# Substitutions in a minibinder against CsoR

The binder covers a helical surface of the bacterial copper-sensing transcriptional repressor CsoR, where hydrophobic side chains lie among lysines and a glutamate. Every structure and binding effect described here is computed, not measured.

Target sequence: MENINSDKILEDLSIDNQEPKKPSKQSQATQKSIISRLNRIEGQIRGIKSMIEKGTYCDDVINQIEASRSALSSIEILLLESHFKHCVVEQIKSGDEGVVEEILKTIKKLTK

The starting binder, which is the first working design: SLEEVEEEIVDSMLAVLRSFLRAKDTMPIREMRRKVERFYREMMELIKRNVKDPRDAREATFLVETAKYILEETVDMIEERQRRRRRAQ

A model of the two together, with the target as the first chain:
């Protein structure tokens, strides 16, 4: 995958930092949990970088990379659950087939 | 109340979905399908025991049927993923 310019993305988020619609209580708790998990993953990535600079621990580096991938996967699942619980139940009850297809499209991303 | 029943249905469906996504490479497909059928039976029983108004029961039933559909499609995607990974090896 081509490396996306992370500095540009972060700047855009800062510049376009409009107050979002007020999220539900569950969405706010989920946001806090996800941010905390991402902070931990940042530390894991810095640890991986340090291990590479030392050049010593191939199996240890791979294990740490897998731990970071697993942590990211857990975040993806939390996002799916939050989306379903807060935005979609009302729309499913109305018979909106487009909402069900959107959910399935997201699930497909997680089953690749 | 209907709201409490619907919340239980959604929470139960999400728990099943989470278990599938976390175990997509390890849980046998037959077990996943059994869990979907168990989910369906338990939620239909929950409706029968707790929802007396026929209109409310139909609404809750529609939610269970939709949830079952989403879970079965998820199992199909995982089955296809497992098949693709075997061929790529």

## E6R + D11S

What does E6R + D11S do in helix 1?

It underperforms in silico. The binder's E6 and D11 give up salt bridges to target K93 and K85, respectively. R6 brings a probably repulsive charge near K93, and binder E59 loses its bridge there too.

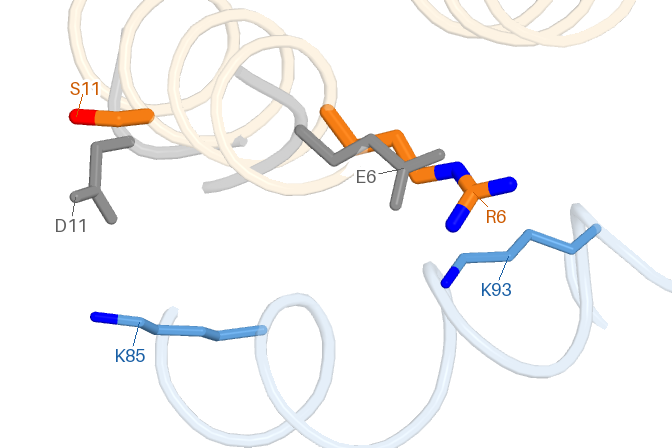
E6R + D11S near target K85 and K93, with old side chains gray, new ones orange and target residues blue. These views use one predicted model apiece and draw its polar contacts as dashes; some don't hold up in repeat predictions, and the text doesn't count them.

## E73D + R81H

How does E73D + R81H fare in helix 3?

It comes out far behind in the prediction. The binder's shorter D73 still meets target L104, while H81 keeps arginine's hydrogen bond to the target backbone at T111 but not at K112. Reduced reach at either position may matter.

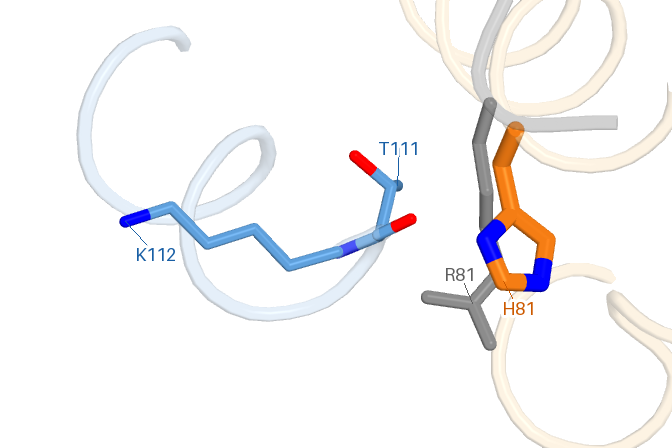
R81H beside target T111 and K112.

## M77K + R84Y

What happens with M77K + R84Y?

The model makes binding much less likely. In helix 3, binder M77 lies against target L104, I107, K108 and T111; lysine keeps only the like-charged K108. Binder position 84 loses just a glancing contact, so methionine's hydrophobic packing seems the greater loss.

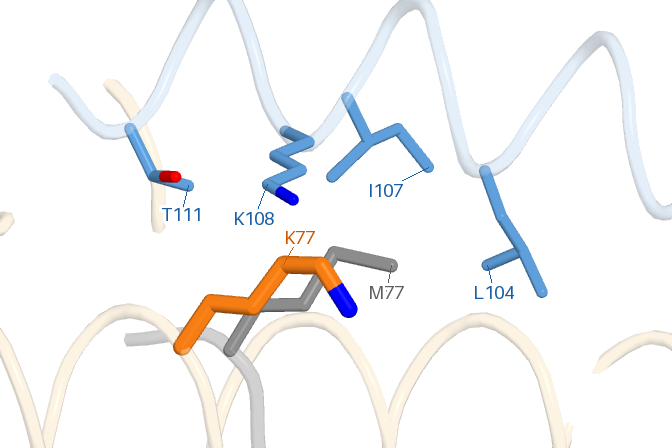
M77K with target L104, I107, K108 and T111.

## Y69E + I78L

Where does Y69E + I78L land?

It comes out behind in the prediction. The binder's Y69 ring, on helix 3, covers target V100 and L104, whereas glutamate only grazes V100, probably a poor match for that nonpolar patch. Binder L78 preserves isoleucine's contact with target T111.

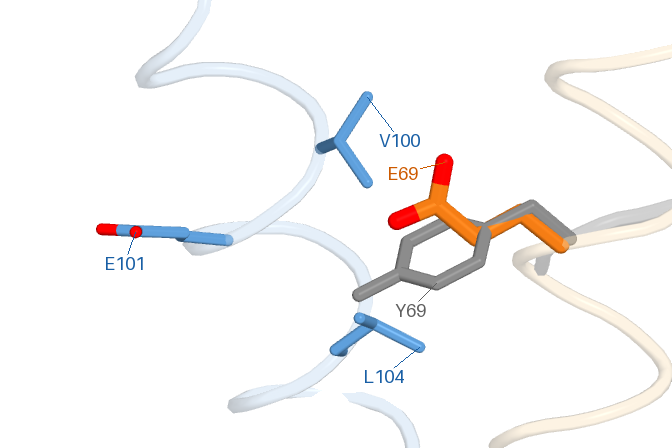
Y69E with target V100, E101 and L104.

## R18H + K24E

What is the effect of R18H + K24E?

It underperforms badly in silico. Binder H18 replaces a salt bridge to target E81 with a hydrogen bond. The binder's loop, through E24 and D25, engages target K112 more closely, but helix 3 loses contacts with target F84, L104 and I107. The losses apparently outweigh the gains.

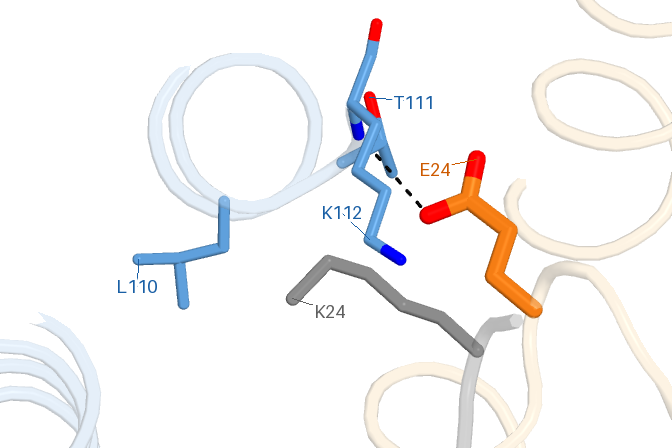
K24E near target L110, T111 and K112.

## L21K + E59K

How does the binder respond to L21K + E59K?

It is far less likely to bind, by the model. Binder L21 had rested against target I77 and L110, and E59 had paired with target K93. The new design cannot be placed reliably, so a mismatch of lysine with both sites is only an inference.

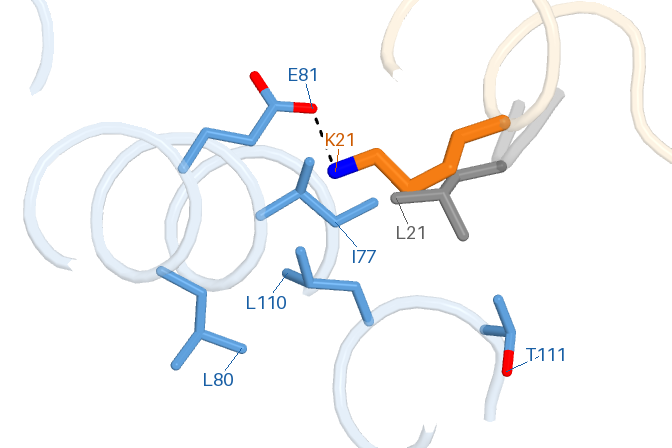
L21K with target I77, L80, E81, L110 and T111.

## M13F + F62Y

What comes of M13F + F62Y?

It outperforms in silico and becomes the working design. In helix 1, binder F13 keeps methionine's contact with target F84, now between aromatic rings, though binder I70 loses F84. In helix 3, Y62 meets target I92 instead of K93 and G95. Either substitution might improve the hydrophobic fit.

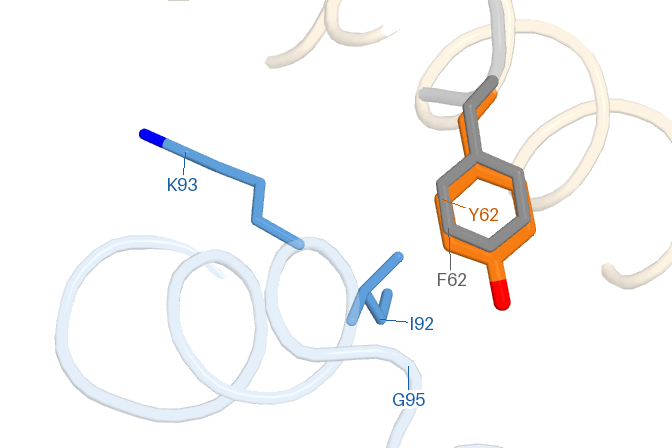
F62Y beside target I92, K93 and G95.

## E59K + Y62N

How does E59K + Y62N compare with this working design?

It falls far behind in the prediction. Binder position 59 loses its salt bridge to target K93, and position 62 its contact with target I92. Neither new residue holds a steady contact, plausibly because lysine is repelled and asparagine is too short.

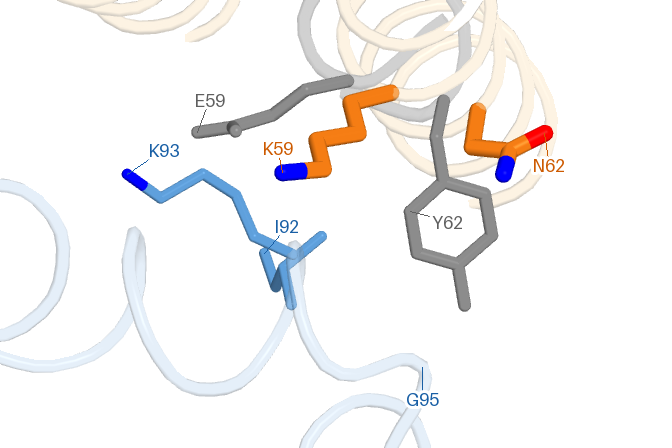
E59K + Y62N near target I92, K93 and G95.

## V10L + L21W

What if V10L + L21W enlarges two helix 1 side chains?

Modelled binding becomes much less likely. Binder L10 still meets target F84 and V89. W21 adds target T111 to leucine's partners, I77 and L110, while binder I78 loses T111. Crowding is possible, but the contacts hardly explain so large a drop.

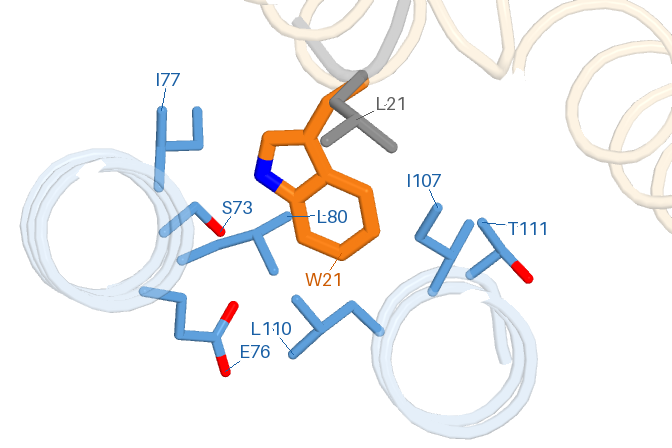
L21W among target S73, E76, I77, L80, I107, L110 and T111.

## E6K + R18G

What follows from E6K + R18G?

The design underperforms heavily in silico. Helix 1 gives up these residues' salt bridges to target K93 and E81, and binder F13, E59 and Y62 also lose interactions. Binder R22 takes over the bridge to target E81, apparently without making up the difference.

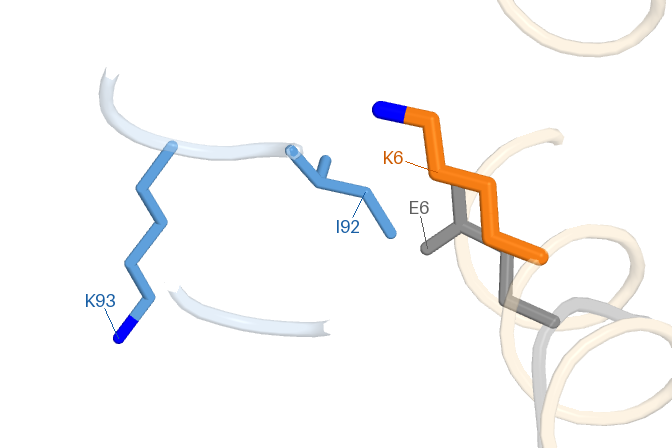
E6K beside target I92 and K93.

## D11E + K24Y

Does D11E + K24Y change the prediction?

Yes, it comes out behind. Binder E11 retains the salt bridge to target K85, and loop residue Y24 settles against target T111, which lysine only brushed. Binder M77 loses target I107 and binder I78 loses T111, suggesting a cost to helix 3 packing.

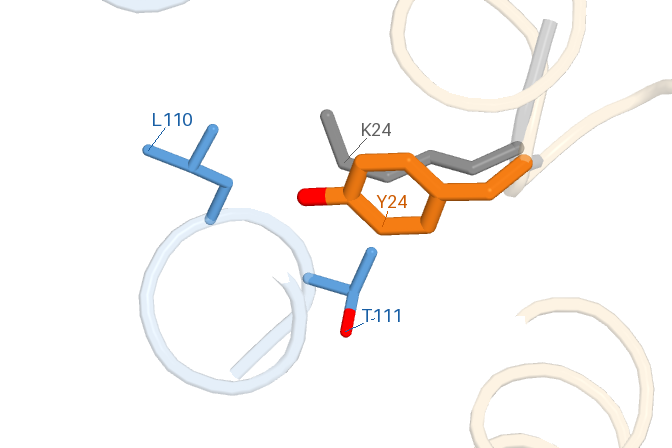
K24Y near target L110 and T111.

## E8V + D25R

What does the model make of E8V + D25R?

The design is about as likely to bind, by the model, and is not carried forward. Neither binder position, in helix 1 or the following loop, steadily contacts the target before or after, which may explain the tolerance.

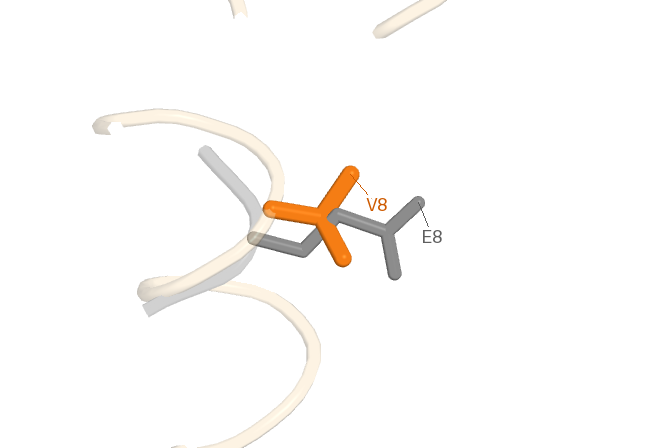
E8V, with no target residue close enough to draw.

## V36A + R81E

How does V36A + R81E turn out?

It comes out ahead in the prediction and becomes the working design. Binder position 36, in helix 2, has no steady target contact either way. The binder's new E81 gives up arginine's hydrogen bonds to the target backbone but stays against target K112.

An acid may suit that lysine, although no salt bridge appears and A36 could contribute indirectly. Those hydrogen bonds thus look dispensable, and losing one is a doubtful explanation for E73D + R81H.

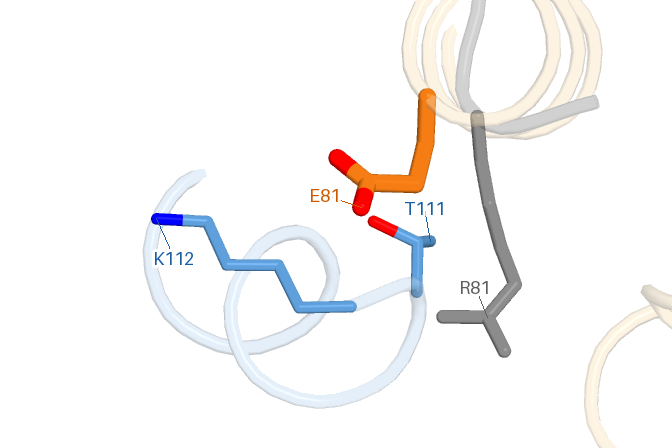
Binder R81E beside target T111 and K112.

## E6R + E59D

What does adding E6R + E59D do?

It leaves the design far behind in the prediction. Both binder salt bridges to target K93 vanish, as do the contacts of binder V10 with target V89 and binder T66 with target I92. Arginine reverses the charge, and aspartate may lack the reach.

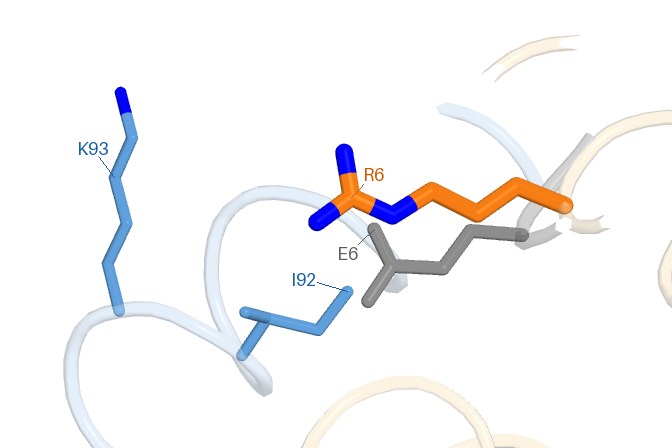
E6R near target I92 and K93.

## K48R + A67I

Does K48R + A67I make a difference?

It performs about the same in silico, so the working design stands. Binder position 48, in helix 2, remains without a steady target partner. In helix 3, I67 reaches target F84 where alanine did not, with no evident net benefit.

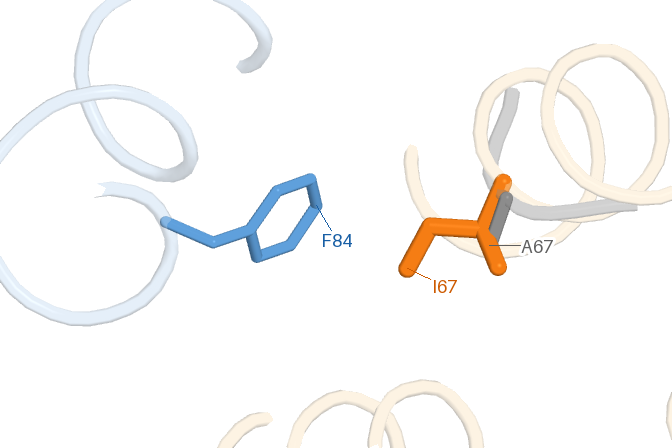
A67I beside target F84.

## T66Y + I70V

How does helix 3 take T66Y + I70V?

The design underperforms by a wide margin in silico. Binder Y66 keeps target I92 and adds V100, while the smaller binder V70 leaves V100 and only skims target I103, L104 and I107. Binder V10 loses target V89 and Y62 loses I92, so redistributing bulk may unsettle the fit.

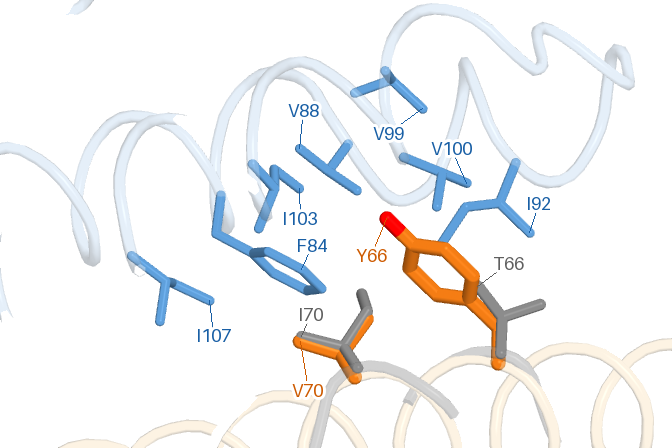
T66Y + I70V among target F84, V88, I92, V99, V100, I103 and I107.

## L14W + T66M

What is the result of L14W + T66M?

By the model, it is much less likely to bind. Binder W14 gains target I77, L80 and K85 and a hydrogen bond to target E81, but leaves leucine's partner F84. Binder M66 still meets target I92. The large indole may intrude on binder R18, which stops packing against target E81.

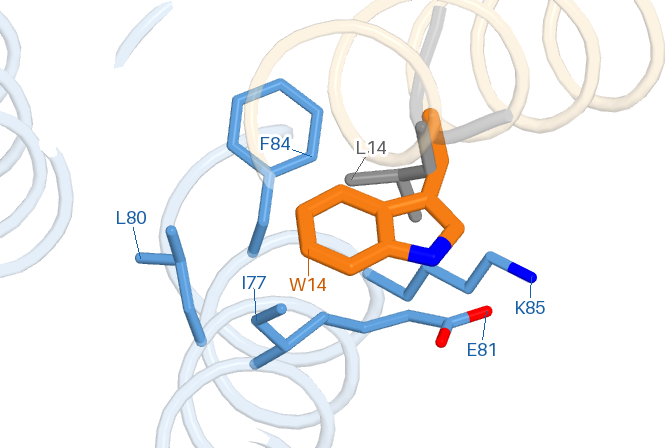
L14W with target I77, L80, E81, F84 and K85.

## M13F + F62Y + V36A + R81E

The best design in the prediction carries these four substitutions: SLEEVEEEIVDSFLAVLRSFLRAKDTMPIREMRRKAERFYREMMELIKRNVKDPRDAREATYLVETAKYILEETVDMIEEEQRRRRRAQ

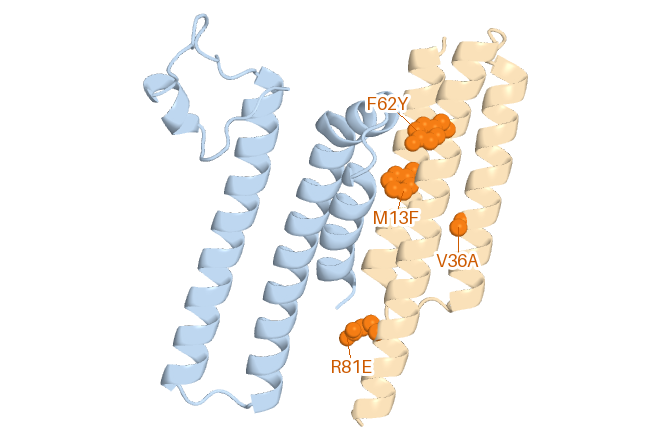
The final complex, with the target pale blue, the binder pale orange and side chains that differ from the start as orange spheres.

What does this target want from a binder?

The predictions favor a hydrophobic face across helices 1 and 3. Binder V10, F13 and L14 surround target F84, L21 meets target I77 and L110, and Y62 and T66 cover target I92. Binder Y69 and I70 lie against target V100, while M77 spans target L104, K108 and T111.

Around that face, they favor complementary charges: binder glutamates at 6 and 59 for target K93, an acid at 11 for target K85, arginine at 18 for target E81, and possibly glutamate at 81 near target K112.

They disfavor positive charge at binder positions 6 and 59, charged replacements at 21, 69 and 77, tryptophan at 14 or 21, and shifting bulk from 70 to 66. Because the substitutions come in pairs, each single-position preference remains an inference.